Engineer: The target is the bacterial addiction module toxin RelE: MDEGRTRAVTPAWAVEFHEDSDADCPVRDFLDALDRRRAKIVAVIGLLAERGPTLPFPYSSHVRGKVRELRAHYGKERYRVLYFAAPDGVFVLLHALRKSSSEIPEGDVRIAEGRMKRYLEQREGG

The starting nanobody, numbered sequentially along its chain, is: QVQLQESGGGLVQPGGSLRLSCAASGLTRSIMSMGWFRQAPGKEREFVAMIFSYSDFTDYADSVKGRFTISRDNGKNTVYLQMDSLKPEDTAVYYCAASKRFIANPDIEELYSSWGQGTQVTVSS

In silico complex, binder last:
Amino acid sequence: MDEGRTRAVTPAWAVEFHEDSDADCPVRDFLDALDRRRAKIVAVIGLLAERGPTLPFPYSSHVRGKVRELRAHYGKERYRVLYFAAPDGVFVLLHALRKSSSEIPEGDVRIAEGRMKRYLEQREGG
Amino acid sequence: QVQLQESGGGLVQPGGSLRLSCAASGLTRSIMSMGWFRQAPGKEREFVAMIFSYSDFTDYADSVKGRFTISRDNGKNTVYLQMDSLKPEDTAVYYCAASKRFIANPDIEELYSSWGQGTQVTVSS
Repeated sequence: MDEGRTRAVTPAWAVEFHEDSDADCPVRDFLDALDRRRAKIVAVIGLLAERGPTLPFPYSSHVRGKVRELRAHYGKERYRVLYFAAPDGVFVLLHALRKSSSEIPEGDVRIAEGRMKRYLEQREGG
Repeated sequence: QVQLQESGGGLVQPGGSLRLSCAASGLTRSIMSMGWFRQAPGKEREFVAMIFSYSDFTDYADSVKGRFTISRDNGKNTVYLQMDSLKPEDTAVYYCAASKRFIANPDIEELYSSWGQGTQVTVSS
């Protein structure tokens, strides 16, 4: 008898890219441009999917309102992926940047906030 | 909308090899993961393998680890399943599946929103 693995019922955390209605997918574009360097960012995305809302510093930190940041580095290069927790255990990646100063620029935060608003409006239609 | 088309199935002897392909078309930029499932006659469909869009993350069912390899062709939105050391118990219809989400538990079928039509793999002497 082939003993099939009985799967424990656990909350299914998931991560997705935000995209605008014209198939514009800015976080994917950012990762594609990084080539090999993206490995550290992809690893932290994996941790977010695995641990969900309990993902701790230094991998995740609060930014503003509902917006949080994923934190990764490759050598001395510091990367951030701005995201938020949507309903039903989905984390939505909104905006990515290479950090060149101690704080995330206000413009980058506003881009993420605008995308979050558009994401939530798209879900109102459904 | 994402459409998936499998190819590469067939008849093979035990110990042989096959390579399955799954080509995605449509709104493919939102695909974050792709995977393979299989269904043998009279059995429930079961997870085989999954690959993340960036080829850095793969996962496999225990029954195929070390024998099957999932891979992705950069720029073609195509995933492959290389199946080596095939056994009669690998006989099944193999289905490609895609999700716009990276999924920590890739064996949960409900998390895949697009499915192919399936390709038959038969391993017999």

Analyst: All structures and effects on binding described here come from computational prediction, not from laboratory measurement.

Engineer: The first trial makes R101V and L111Q in the binder's CDR3. Arg101 rests against the target's Ala14 and Val90 and forms a salt bridge with Glu16, while Leu111 has no lasting contact. What happens?

Analyst: The variant is far inferior by the score, so the starting design remains the parent. No reliable binding arrangement emerges. Valine lacks arginine's reach and charge, a plausible cause, although L111Q may contribute.

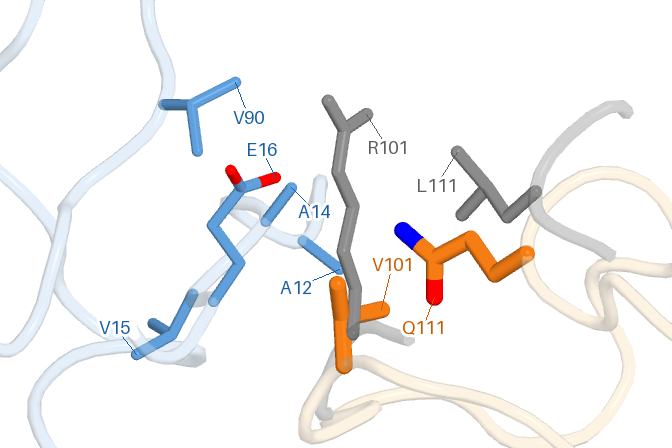
R101V and L111Q with target Ala14, Glu16 and Val90, old side chains in gray, new in orange and target residues in blue. Dashes in these pictures mark polar contacts in a single prediction; only those that persist from model to model count as bonds in the text.

Engineer: What about Y54F with I103T? Tyr54 in CDR2 lies against the target's Phe17, Arg28, Leu31, Arg38 and Val42, and Ile103 in CDR3 only grazes Trp13.

Analyst: The pair is predicted to stabilize the complex greatly, and this becomes the parent. The binder shifts position. Phe54 keeps those neighbors except Arg38, while Thr103 hydrogen-bonds to the backbone of target Trp13 and contacts Ala14. Removing a hydroxyl from a largely nonpolar patch and adding one beside a backbone could both help.

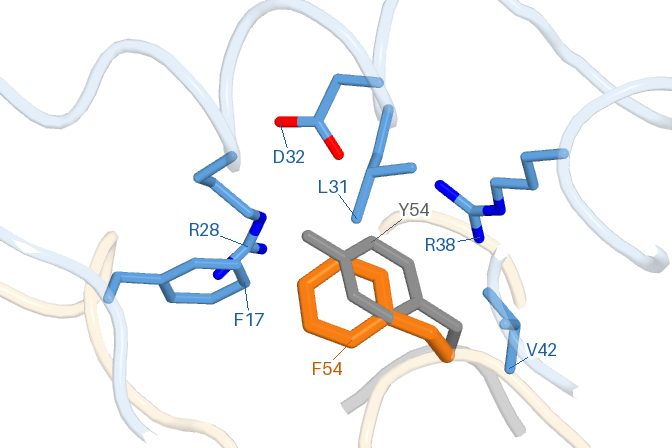
Y54F with target Phe17, Arg28, Leu31, Arg38 and Val42.

Engineer: Next come R29Q and S55P. Arg29 in CDR1 forms salt bridges with target Asp29 and Asp32, and its backbone hydrogen-bonds to Arg28. Ser55 in CDR2 brushes Val42.

Analyst: By the score, this is inferior to the parent. Gln29 keeps the backbone bond and meets target Cys25, but a hydrogen bond to Asp29 replaces the salt bridges. Pro55 has no stable contact. The lost charge pairing probably hurts, and proline may also constrain its loop.

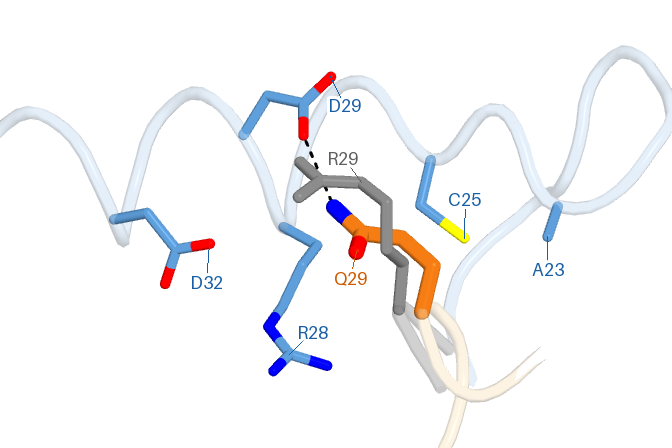
R29Q with target Cys25, Arg28, Asp29 and Asp32.

Engineer: And S30G with F52S? Ser30 in CDR1 hydrogen-bonds to target Glu19, and Phe52 in CDR2 leans on Val42.

Analyst: This variant is superior by the score and takes over as parent. Gly30 only skims the target and Ser52 has no lasting contact, but their neighbors rearrange. Ile31's backbone bonds to target Arg28, Ser55 settles against Val42, and Phe54 trades Arg28 and Leu31 for Ile45. Smaller residues may let the loops seat better, though neither substitution can be credited alone.

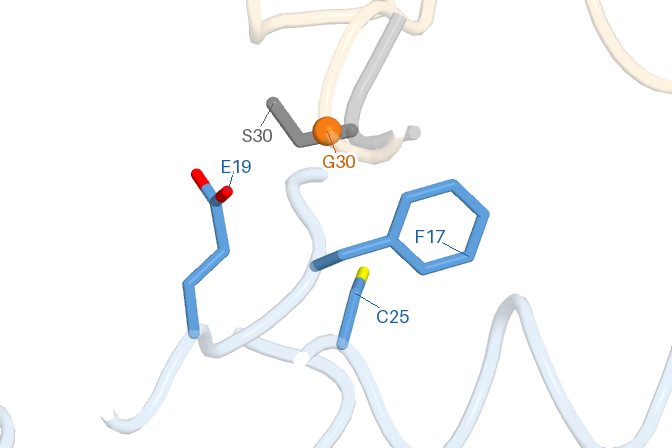
S30G with target Phe17, Glu19 and Cys25.

Engineer: How do F102L and N105E fare in CDR3? Phe102 makes a backbone-to-backbone hydrogen bond with target Val15 and contacts Ala49. Asn105 sits against Ala12.

Analyst: They leave the score essentially level, and the parent stays. Leu102 keeps the backbone bond but loses Ala49, and Phe54 loses Ile45. Glu105 contacts target Pro11 and bonds to the backbone of Ala12, so gains may offset losses.

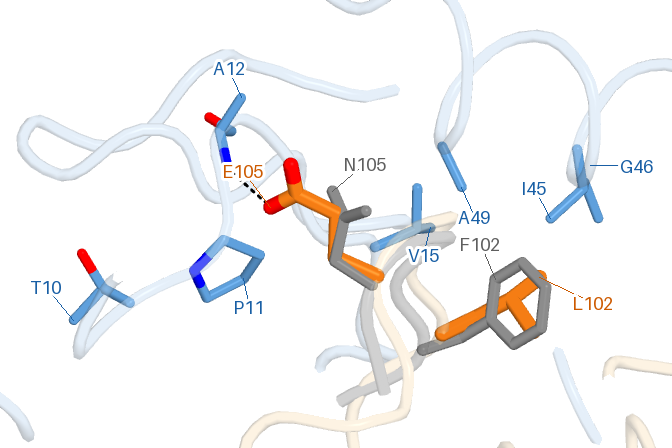
F102L and N105E with target Pro11, Ala12, Val15 and Ala49.

Engineer: Suppose we take R29H and S55T. Arg29 pairs with target Asp29 and Asp32, close to the like-charged Arg28, and Ser55 contacts Val42.

Analyst: The prediction is that they destabilize the complex. His29 hydrogen-bonds to Asp29 without forming salt bridges. Thr55 keeps Val42, but Phe54 loses Ile45. Histidine is mostly neutral, so it likely suits this acidic patch less well.

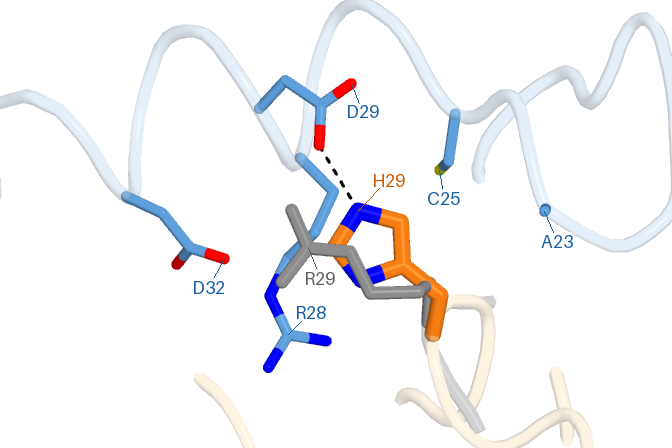
R29H with target Cys25, Arg28, Asp29 and Asp32.

Engineer: What of S53R and I108L? Ser53 in CDR2 lightly touches target Arg28 and Arg38, and Ile108 in CDR3 has no regular partner.

Analyst: The result is inferior by the score. Arg53 brings positive charge near target Arg28, and Ile31's backbone bond to that residue disappears. Leu108 finds no partner either, which makes repulsion the likelier explanation.

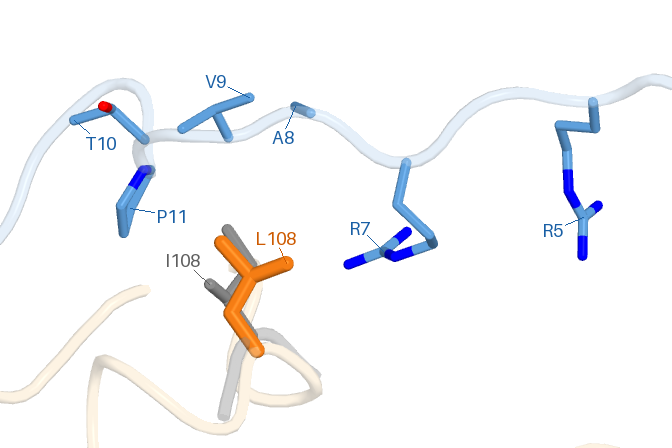
I108L with target Val9, Thr10 and Pro11.

Engineer: The next trial combines R101N and N105L. Arg101 spans target Ala14, Val90 and Glu16, near the positive Arg123, while Asn105 contacts Ala12.

Analyst: Strong destabilization is predicted. Leu105 still meets Ala12, but Asn101 retains only Ala14. A short, neutral side chain apparently cannot reach Val90 or complement the acidic Glu16.

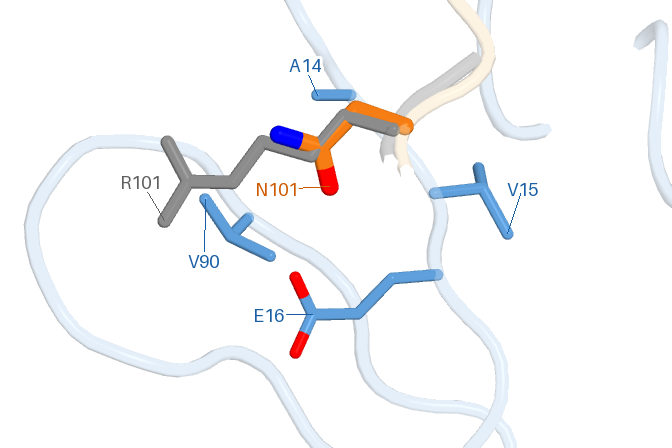
R101N with target Ala14, Glu16 and Val90.

Engineer: How about G30D with F102V? Gly30 skims target Phe17, Glu19 and Cys25, and Phe102 holds the Val15 backbone and contacts Ala49.

Analyst: That design is far inferior by the score. Asp30 puts a negative charge against target Glu19. Val102 keeps the backbone bond but loses Ala49, and the binder's Met32 loses Val15. Leucine also gave up Ala49 without an overall penalty, so charge repulsion or valine's short, branched shape seems more likely responsible.

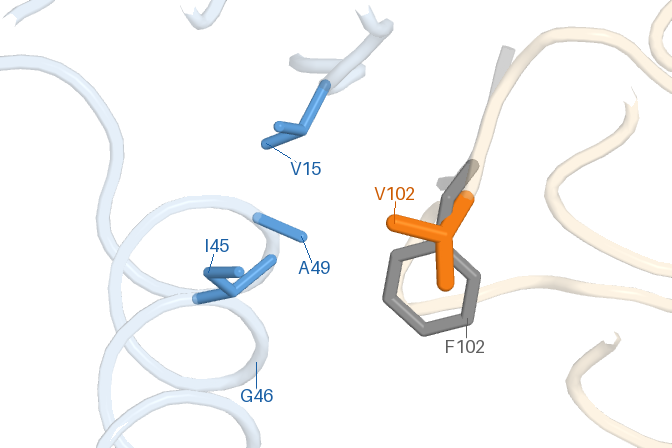
F102V with target Val15, Ile45, Gly46 and Ala49.

Engineer: In CDR2, consider S53A and F54K. Ser53 has only glancing contact with target Arg28 and Arg38, while Phe54 nestles against Phe17, Val42 and Ile45.

Analyst: These are predicted to destabilize the complex severely. Ala53 makes no lasting contact. Lys54 keeps Val42 and gains a salt bridge with target Asp32, but it loses Phe17 and Ile45 and approaches the positive Arg28. The bridge probably cannot repay the lost hydrophobic contact.

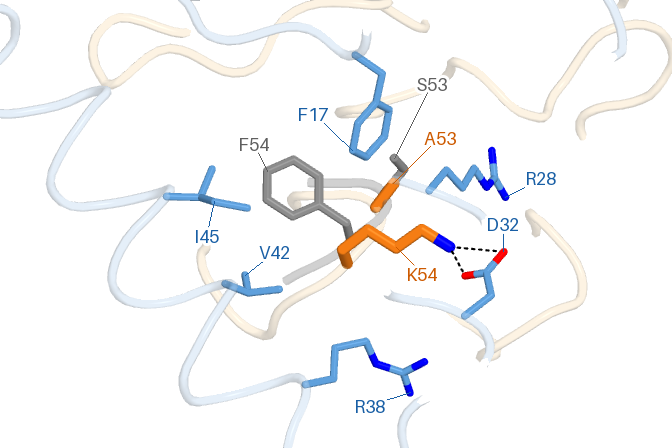
F54K and S53A with target Phe17, Arg28, Asp32, Val42 and Ile45.

Engineer: Then R101K with A104G? Arg101 engages target Ala14, Val90 and Glu16, and Ala104 in CDR3 just brushes Trp13, Ala49 and Glu50.

Analyst: Predicted stability hardly moves, so the parent is kept. Gly104 has no regular contact, and Ile108 picks up target Pro11. Lys101 still reaches Ala14 and Val90, though without the Glu16 salt bridge. This suggests that a long, positive side chain matters more than that particular bridge.

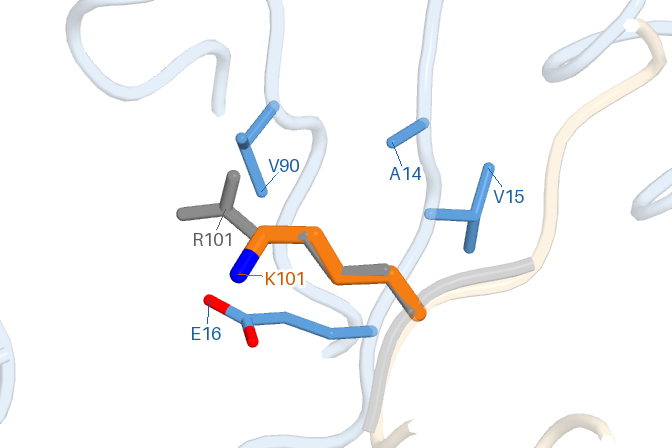
R101K with target Ala14, Glu16 and Val90.

Engineer: What do R29K and F54L do? Arg29 bridges to target Asp29 and Asp32, and Phe54 covers Phe17, Val42 and Ile45.

Analyst: The variant is on a par with the parent, which stays. Lys29 preserves the Asp29 salt bridge and the backbone bond to Arg28. Leu54 contacts target Phe17, Arg28 and Val42, and CDR3 gains contact with Pro11. Each substitution keeps the chemical character of its position, which may be why the pair is tolerated.

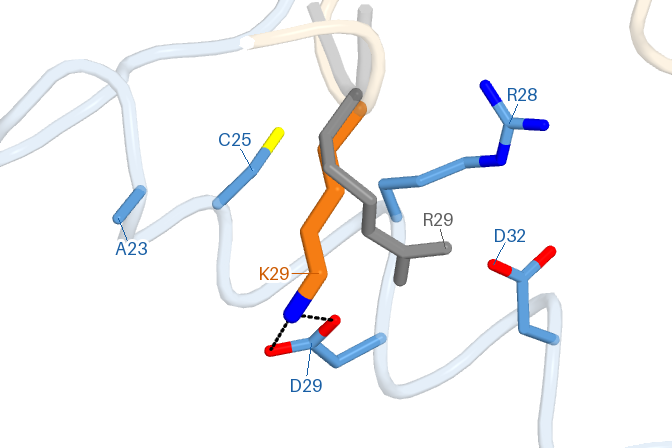
R29K with target Cys25, Arg28, Asp29 and Asp32.

Engineer: Take R101S with I108A. Arg101 lies along target Ala14 and Val90 and pairs with Glu16, whereas Ile108 has no consistent contact.

Analyst: The score marks this one as inferior. Ser101 hydrogen-bonds to Glu16 but reaches neither Ala14 nor Val90, and Ala108 stays unengaged. A hydrogen bond seems a poor replacement for length and charge.

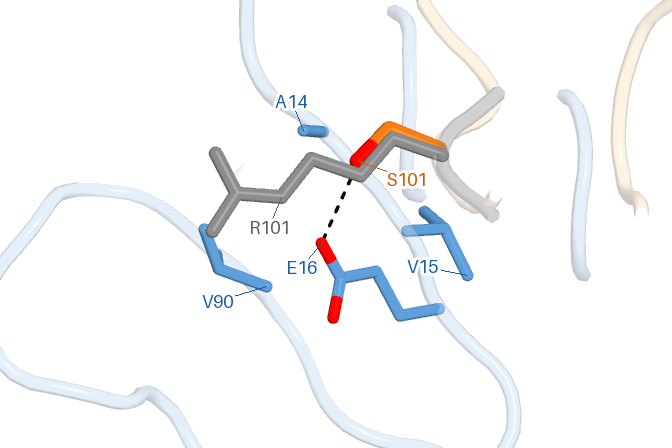
R101S with target Ala14, Glu16 and Val90.

Engineer: And R29S with K100P? Arg29 has its salt bridges to target Asp29 and Asp32, and Lys100 in CDR3 forms one with Glu19.

Analyst: Together they are predicted to destabilize the complex. Ser29 keeps the backbone bond to Arg28 and bonds to the backbone of target Ala23, while Pro100 merely grazes Val15, Glu16 and Phe17. Both positions lose their charge pairing, and new hydrogen bonds elsewhere apparently fail to compensate.

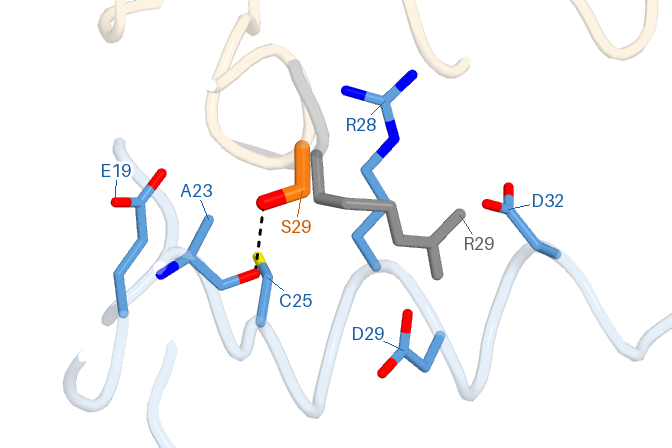
R29S with target Ala23, Arg28, Asp29 and Asp32.

Engineer: Further along CDR3 are N105F and D107Q. Asn105 contacts target Ala12, and Asp107 has no steady partner. What is the effect?

Analyst: The score shows no real difference, and the parent is retained. Neither new residue engages the target consistently, so the Ala12 contact looks dispensable.

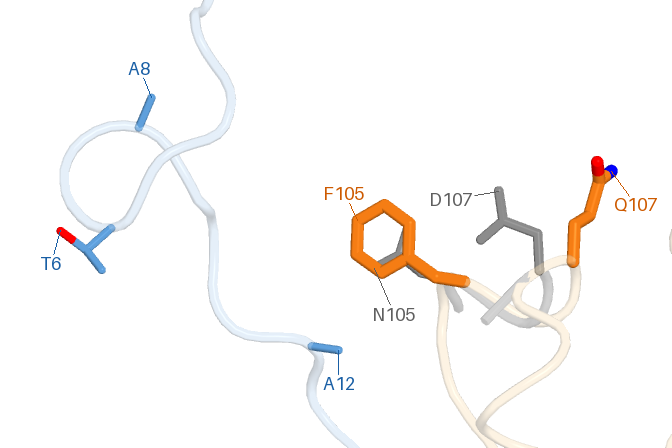
N105F and D107Q with target Thr6, Ala8 and Ala12.

Engineer: What about L27K and T28K in CDR1? Leu27 makes no lasting contact, and Thr28 only skims target Arg28.

Analyst: Predicted stability is much the same, so neither is carried forward. Lys27 rests against target Asp22 without a salt bridge, and Lys28 finds no partner. Both probably sit too far toward the edge for their charges to matter much.

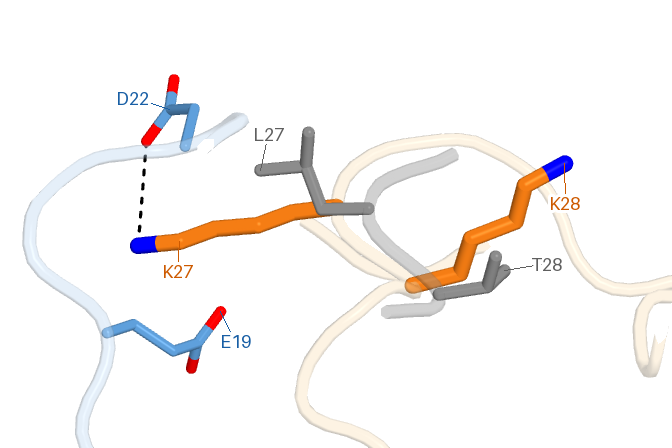
L27K and T28K with target Glu19 and Asp22.

Engineer: How do R29Y and G30R compare? Arg29 pairs with target Asp29 and Asp32, and Gly30 lies lightly against Phe17, Glu19 and Cys25.

Analyst: They are far inferior by the score. Tyr29 keeps the backbone bond and contacts target Ala23, but loses the salt bridges. Arg30 forms a bridge with Glu19 while Lys100 loses its own. The binder thus seems only to swap partners at Glu19 while giving up the aspartates.

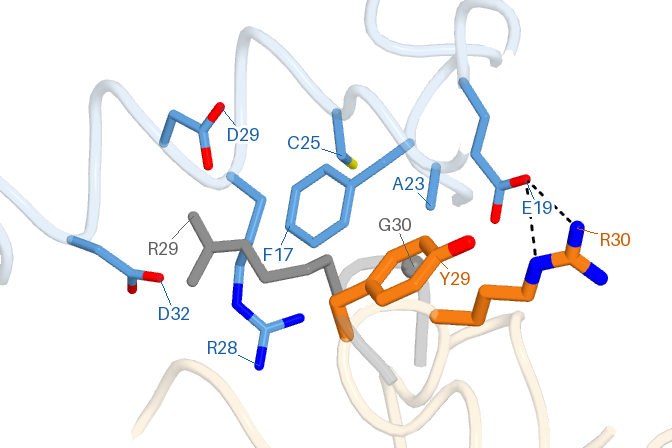
R29Y and G30R with target Glu19, Ala23, Asp29 and Asp32.

Engineer: Which design is best overall?

Analyst: The parent carrying S30G, F52S, Y54F and I103T. It is far superior to the start by the score, and its interface is predicted with confidence: QVQLQESGGGLVQPGGSLRLSCAASGLTRGIMSMGWFRQAPGKEREFVAMISSFSDFTDYADSVKGRFTISRDNGKNTVYLQMDSLKPEDTAVYYCAASKRFTANPDIEELYSSWGQGTQVTVSS

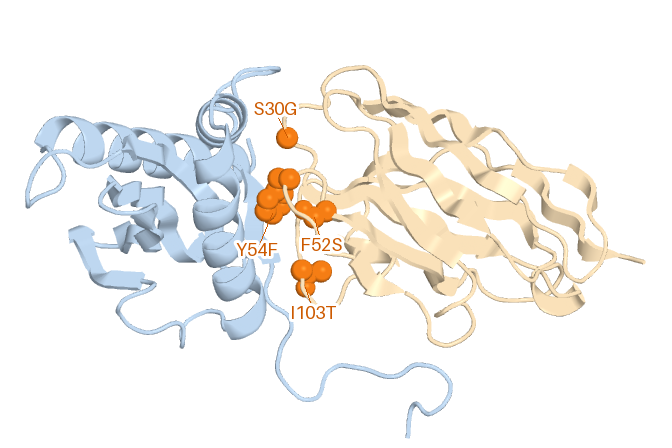
The final complex, with the target pale blue, the binder pale orange and side chains that differ from the start as orange spheres.

Engineer: What does this target want from a binder?

Analyst: The predictions favor long, positive side chains at binder position 29, facing target Asp29 and Asp32, and at 101, lying along Ala14 and Val90 near Glu16. Arginine or lysine serves at both, and Lys100 pairs with target Glu19. Position 54 favors a hydrophobic residue, phenylalanine or leucine, against Phe17 and Val42, with Met32 also meeting Phe17. CDR3 grips the target backbone at Val15 through Phe102, where leucine is tolerated, and at Trp13 through Thr103. The best design has small residues at 30 and 52, while 27, 28, 104, 105 and 107 appear permissive.

Substitutions came in pairs, so individual effects remain inferences. The predictions argue against neutral residues at 29 or 101, charged ones at 30 or 54, and positive charge at 53 beside the target's Arg28.